The binder covered a helical stretch of the bacterial large ribosomal subunit protein uL22 and its adjoining loops. Leucine, isoleucine and valine side chains offered nonpolar surface there, interspersed with polar groups and exposed backbone. All structures and binding outcomes described here were predicted from modeled complexes, and none was measured.

The target sequence: MPTEAKAIARNVKVTPRKVRLVIDLVRGLEVKQALSILGNVNRSASKPVIKVIKSAVANAVNNFGMDEDTLYIDEIYANDGLKMKRYMPRAKGSASGLVKRSSNITVVVKMK

The starting binder, a nanobody: EVQLVESGGGLVQAGGSLRLSCVASGIDISNDRMAWYRQPPGNERDWVATILGEFTFYADSVKGRFTVSRDNAKNTLYLQMNSLEPEDTATYYCWDVDKNIWGQGTLVTVSS

Folding the sequences together gives this model.
Amino acid sequence: MPTEAKAIARNVKVTPRKVRLVIDLVRGLEVKQALSILGNVNRSASKPVIKVIKSAVANAVNNFGMDEDTLYIDEIYANDGLKMKRYMPRAKGSASGLVKRSSNITVVVKMK
Amino acid sequence: EVQLVESGGGLVQAGGSLRLSCVASGIDISNDRMAWYRQPPGNERDWVATILGEFTFYADSVKGRFTVSRDNAKNTLYLQMNSLEPEDTATYYCWDVDKNIWGQGTLVTVSS
């Protein structure tokens, strides 16, 4: 019998540092409370985090019949996703690289 | 004994200011995720503000008017409330989110 549900968003175009700030704001909270707080946060990472939390909730409710009102965020974390290098055109004979970081975001919800 | 004690509430006219204090005893809050919530009469607790390391977060309804801060030497969390409106009338609670400890609350009444 499942007691938890999980969702992962891969290669989100926000750095892990920015994502972790938002994650730390809501870690361990009831899902209703977490979504309410994130709806009031104007940070680049808030929308992707909301989306992953909602996916975990949908998995919990739709796949396992869990009661949405009893769900809390048991685990939430971000790891490095794909890194992309970009080059800026420059004077003849030179090039410079940029590394764009992305994040893989994992959410686990449980019933209280 | 572990507790959080809020103070500084009272009756104030609309447009006025108050500074709430939350003094921690028996725990060290200096590295904790700390929050202010409020409960208007007859309603559920609503999130007001969170302090997490050097970062602060605010509900849209208080942004620009309220400032959360802490003084680690005094083990105290503060909420500076400016430009108060009657809708700010509530019991204000301090919460150590990481340790799951709530204060008993301090009543703020804003008159027209």

Numbering runs sequentially along each chain, without an antibody scheme. At the start, binder Arg33 in CDR1 hydrogen-bonded to the backbone of target Asp24, Leu25 and Arg27. CDR2 lay against target Leu21, Asp24, Leu25 and Arg43, and CDR3 against Leu29 and Gln33. From the framework, Tyr37 hydrogen-bonded to target Gln33, and Trp47 rested on Ile37, Asn40 and Val41. Each design was made from the best so far, the incumbent. Substitutions always refer to the binder.

The first design introduced Leu52Ile and Ala59Ser in CDR2, where the leucine lay against target Asp24 and the alanine grazed Asn40. Carrying both, the nanobody was predicted to bind more strongly, and it became the incumbent. The new residues kept those contacts, while backbone hydrogen bonds appeared from binder Thr56 to target Arg43 and from binder Asp60 to target Asn40. The loop may have settled more closely.

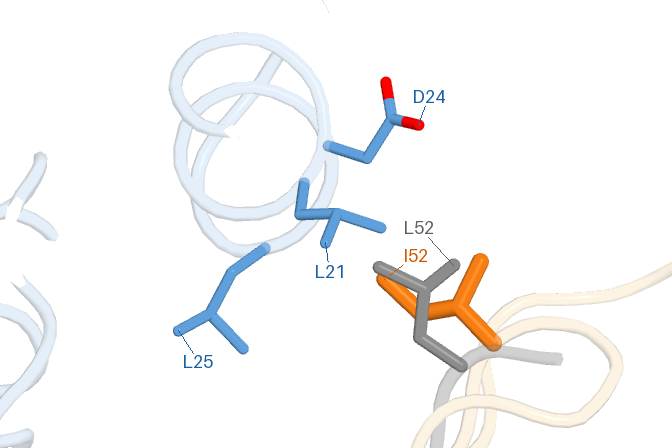
Leu52Ile near target Leu21, Asp24 and Leu25, with the old side chain gray, the new one orange and target residues blue. These views use one predicted model apiece and draw its polar contacts as dashes; only those that persist from model to model count as bonds in the text.

Arg33Ile and Thr56Ile altered the arginine bonded to the backbone of target Asp24 and Arg27, and the threonine whose backbone bonded to Arg43. The pair appeared, in the model, to impair binding severely. No reliable pose emerged, plausibly because isoleucine has no side-chain donor for backbone carbonyls.

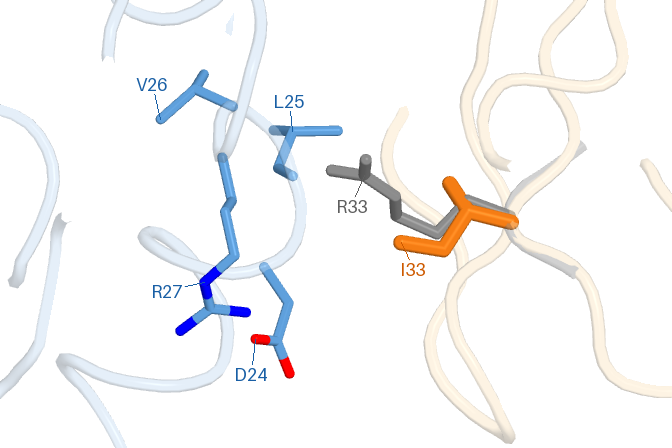
Arg33Ile, overlaid on the earlier pose, near target Asp24 to Arg27.

Ile52Asn and Phe55Arg replaced residues resting on target Asp24 and Leu21, respectively. The combination was predicted to be highly unfavorable, and the binder could not be placed with confidence. Both changes removed nonpolar surface, and target Arg17 and Arg20 may have repelled the added positive charge.

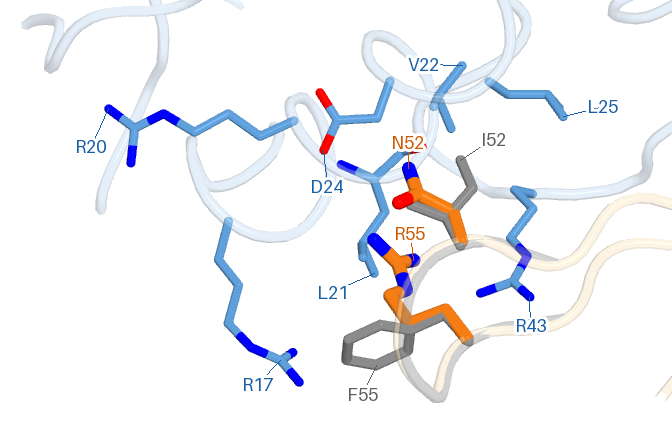
Ile52Asn and Phe55Arg, overlaid on the earlier pose, near target Arg17, Arg20, Leu21 and Asp24.

Arg33Asp reversed the charge of the backbone-binding arginine, while Tyr58Ser shortened a CDR2 residue that brushed target Asn40 and Val41. Predicted affinity fell steeply relative to the incumbent, with no dependable pose. A carboxylate facing carbonyl oxygens and target Asp24 was the likelier liability.

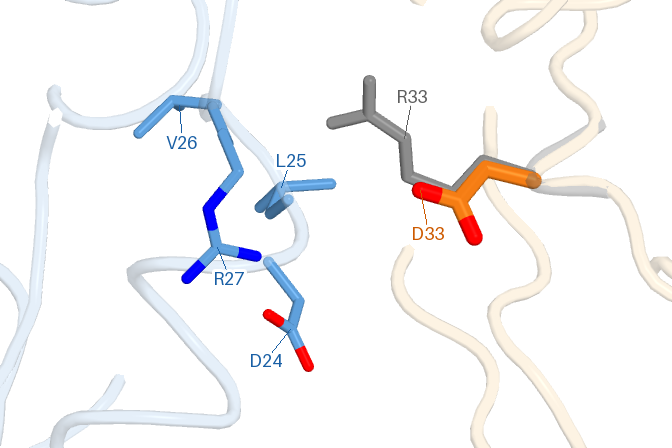
Arg33Asp, overlaid on the earlier pose, near target Asp24 to Arg27.

Thr50Lys and Phe55Tyr changed the CDR2 residues lying on target Leu25 and Leu21, respectively. Once they were introduced, the nanobody became a far weaker binder in the model, and its position was uncertain. Burying a long, charged lysine against leucine was probably costly, though the tyrosine hydroxyl could have contributed.

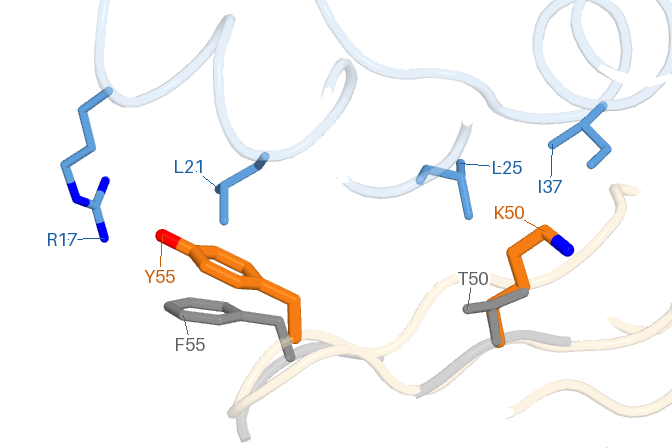
Thr50Lys and Phe55Tyr, overlaid on the earlier pose, near target Leu21, Leu25 and Ile37.

Ile52Thr altered the contact with target Asp24, and Trp95Ser removed the CDR3 ring covering Leu29 and Gln33. This design was expected to bind more weakly than the incumbent. Neither new residue touched the target consistently, suggesting that these small polar side chains could not replace the lost packing.

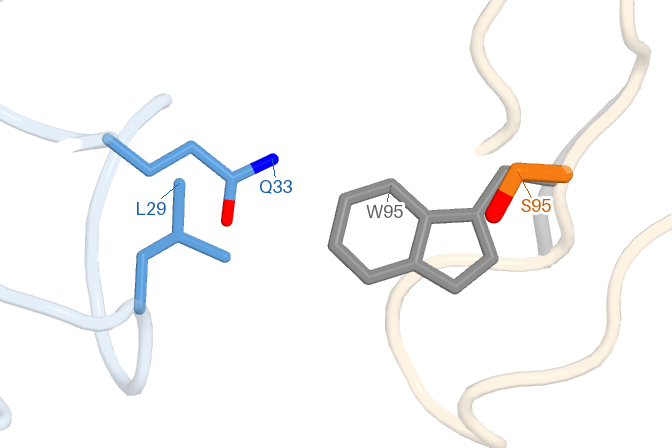
Trp95Ser near target Leu29 and Gln33.

Phe57Leu replaced the CDR2 ring spanning target Leu21, Leu25 and Arg43, and Ser59Asp added charge at a faint contact with Asn40. Together they appeared to impair predicted binding greatly, leaving no trustworthy pose. Leucine may have underfilled the ring's place, or the aspartate may have been costly to strip of water.

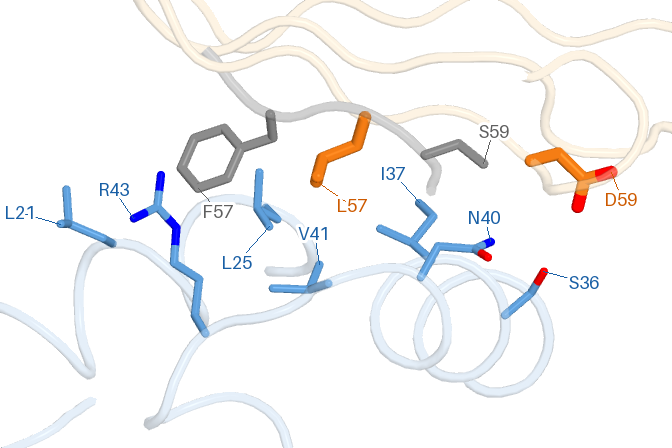
Phe57Leu and Ser59Asp near target Leu21, Leu25, Asn40 and Arg43.

Tyr58Leu and Ser59Asn changed two residues at the rim, both skimming target Asn40 and the tyrosine also Val41. The pair was computed to be favorable, and the design became the incumbent. Leu58 remained peripheral, but Asn59 packed against target Asn40, and binder Tyr37 against target Gln33. The longer, neutral amide probably reached its partner better than serine had.

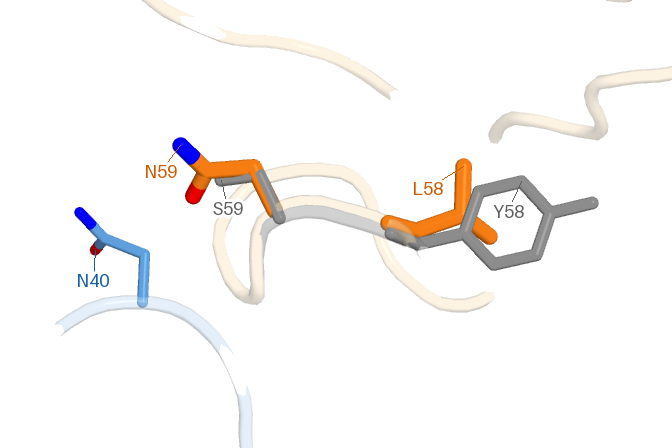
Tyr58Leu and Ser59Asn near target Asn40.

Phe57Arg and Leu58Phe replaced the ring on target Leu21, Leu25 and Arg43, and its neighbor at the edge of Asn40. Modeled affinity decreased sharply, and no convincing pose was found. Arginine presumably suited neither the leucines nor the like charge of target Arg43.

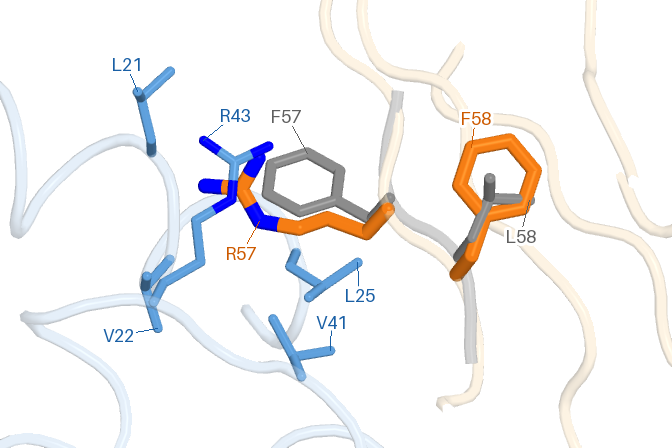
Phe57Arg and Leu58Phe, overlaid on the earlier pose, near target Leu21, Leu25, Val41 and Arg43.

Arg33Lys and Asn59Ile changed the donor to the backbone of target Asp24 and Arg27, and the amide against Asn40. With these in place, the nanobody was predicted to be a much weaker binder. Ile59 still met Asn40, but Lys33 bonded only to Asp24, and binder Trp95 lost target Gln33. Positive charge alone seemed insufficient, since a single ammonium group spans carbonyls less readily than a broad guanidinium.

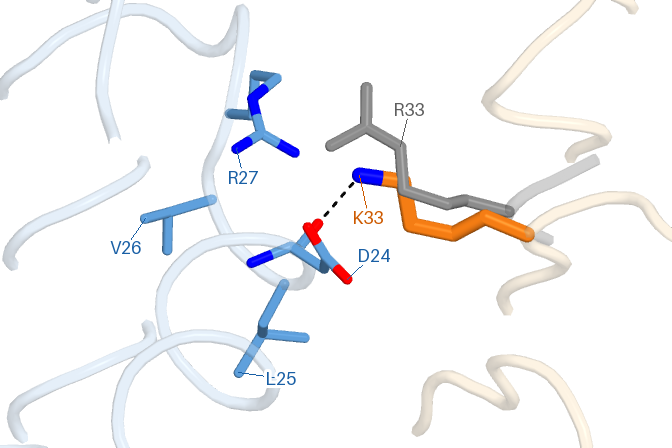
Arg33Lys near target Asp24 to Arg27.

Phe57Pro removed the ring over target Leu21, Leu25 and Arg43, while Val97Arg lengthened a CDR3 residue just reaching Leu29. The design was expected to bind far more weakly than the incumbent. Pro57 retained only Leu25. Arg97 packed on Leu29 and bonded to the backbone of target Asp24, Leu25 and Arg27, but binder Arg33 lost its bond to Asp24, Thr56 its bond to Arg43, and Tyr37 its packing on Gln33. The two arginines may have competed for one site.

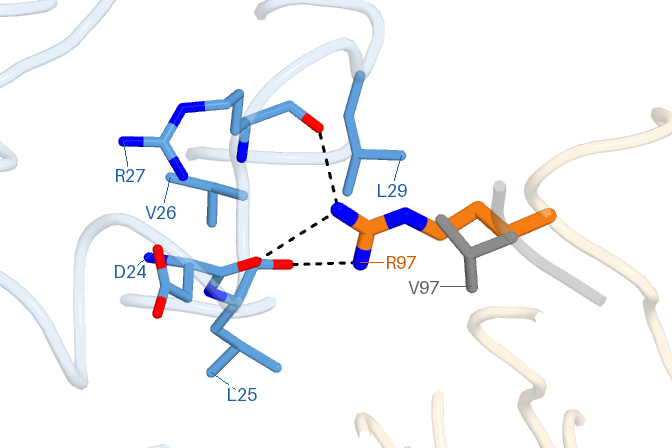
Val97Arg near target Asp24, Leu25, Arg27 and Leu29.

Phe55Trp and Thr56Trp enlarged the residue on target Leu21 and the one whose backbone bonded to Arg43. In the model they appeared to impair binding severely, and the pose became unreliable. Adjacent indoles may have crowded the CDR2 turn.

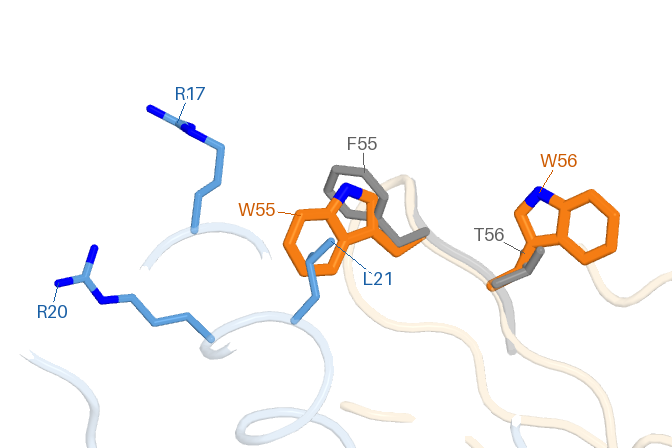
Phe55Trp and Thr56Trp, overlaid on the earlier pose, near target Arg17, Arg20 and Leu21.

Phe55Ile and Asn59Gln altered the contacts with target Leu21 and Asn40, respectively. The pair was predicted to be roughly neutral, and the incumbent stayed. Both contacts persisted, suggesting that position 55 did not require a ring and that position 59 tolerated a longer amide.

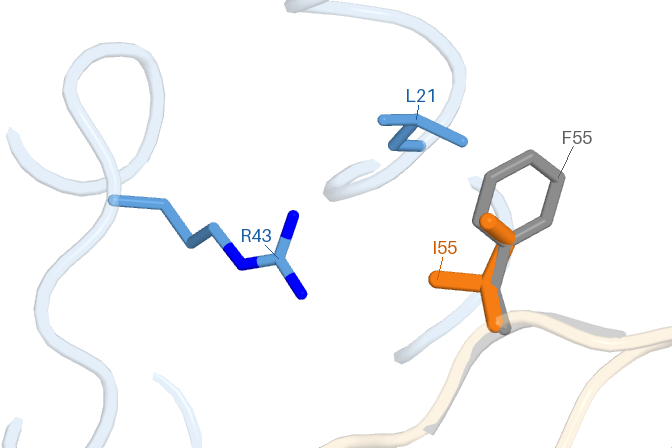
Phe55Ile near target Leu21 and Arg43.

Phe55Leu changed the same contact with target Leu21, and Val97Ile enlarged the residue bordering Leu29. Predicted affinity increased, making this design the incumbent. Leu55 lay on Leu21, Ile97 still only grazed Leu29, and binder Trp47 picked up packing against target Asn40. These small shifts did not reveal which substitution helped.

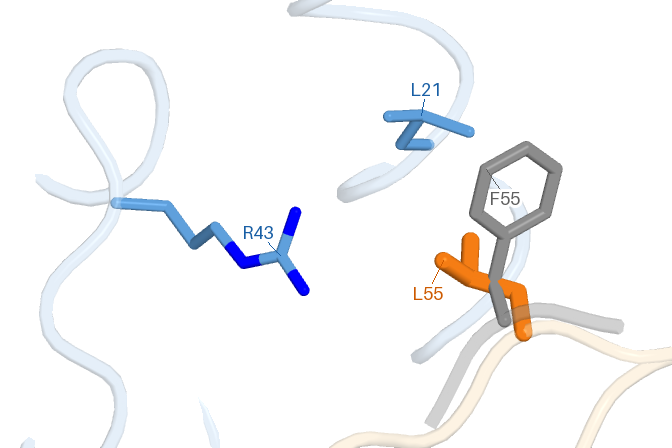
Phe55Leu near target Leu21 and Arg43.

Leu55Ser and Phe57Gly pared back both residues covering target Leu21, the latter also touching Leu25 and Arg43. The nanobody became a weaker binder in the model and adopted a different pose. Ser55 now brushed target Ile37, Asn40 and Val41, and Gly57 brushed Ser36 and Ile37. The loop had apparently lost its nonpolar anchorage.

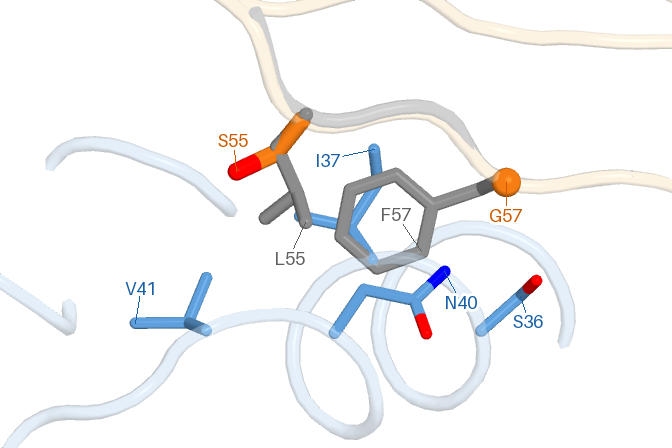
Phe57Gly and Leu55Ser near target Ser36, Ile37, Asn40 and Val41, with the old binder overlaid on the new pose.

Phe57Asp replaced the ring on target Leu21, Leu25 and Arg43, and Leu58Val shortened a marginal contact with Asn40 and Val41. Carrying both, the binder was predicted to be far weaker, with no credible pose. Any attraction to Arg43 probably could not repay placing a carboxylate against the leucines.

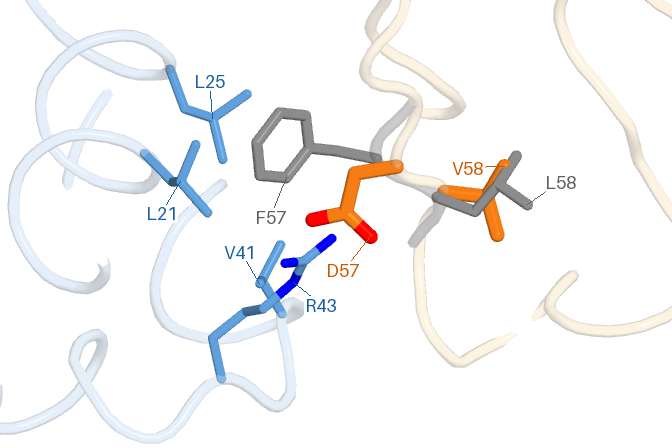
Phe57Asp and Leu58Val, overlaid on the earlier pose, near target Leu21, Leu25, Val41 and Arg43.

The best design overall carried Leu52Ile, Phe55Leu, Tyr58Leu, Ala59Asn and Val97Ile. Its interface was modeled with confidence, and it was predicted to bind far better than the starting nanobody.

The final sequence: EVQLVESGGGLVQAGGSLRLSCVASGIDISNDRMAWYRQPPGNERDWVATIIGELTFLNDSVKGRFTVSRDNAKNTLYLQMNSLEPEDTATYYCWDIDKNIWGQGTLVTVSS

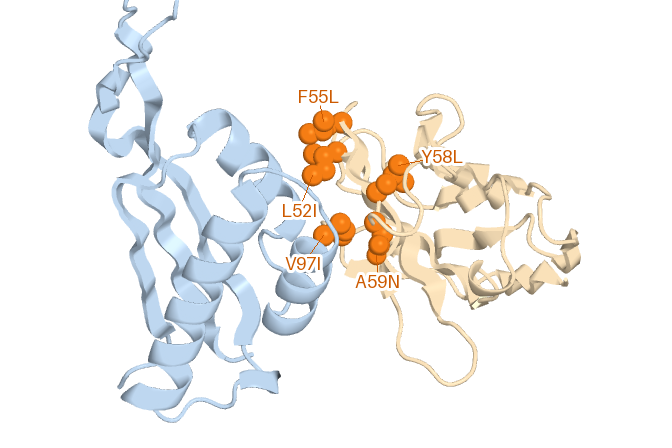
The final complex, with the target pale blue, the binder pale orange and side chains differing from the start as orange spheres.

Because substitutions came in pairs, individual preferences remained inferences. The predictions favored keeping binder Arg33 to bridge the backbone of target Asp24 and Arg27, and Phe57 to cover Leu21, Leu25 and Arg43. Every design replacing either fared worse. They also favored Trp95 over target Leu29 and Gln33, and a compact, uncharged Thr50 against Leu25. Framework Tyr37 and Trp47 contributed contacts but were never varied.

Around these anchors, the models preferred medium-sized aliphatic side chains at binder positions 52, 55, 58 and 97, and a neutral amide at 59 beside target Asn40. They disfavored charge against the target's leucines, added bulk at the CDR2 turn, and small residues in place of the rings at 57 and 95.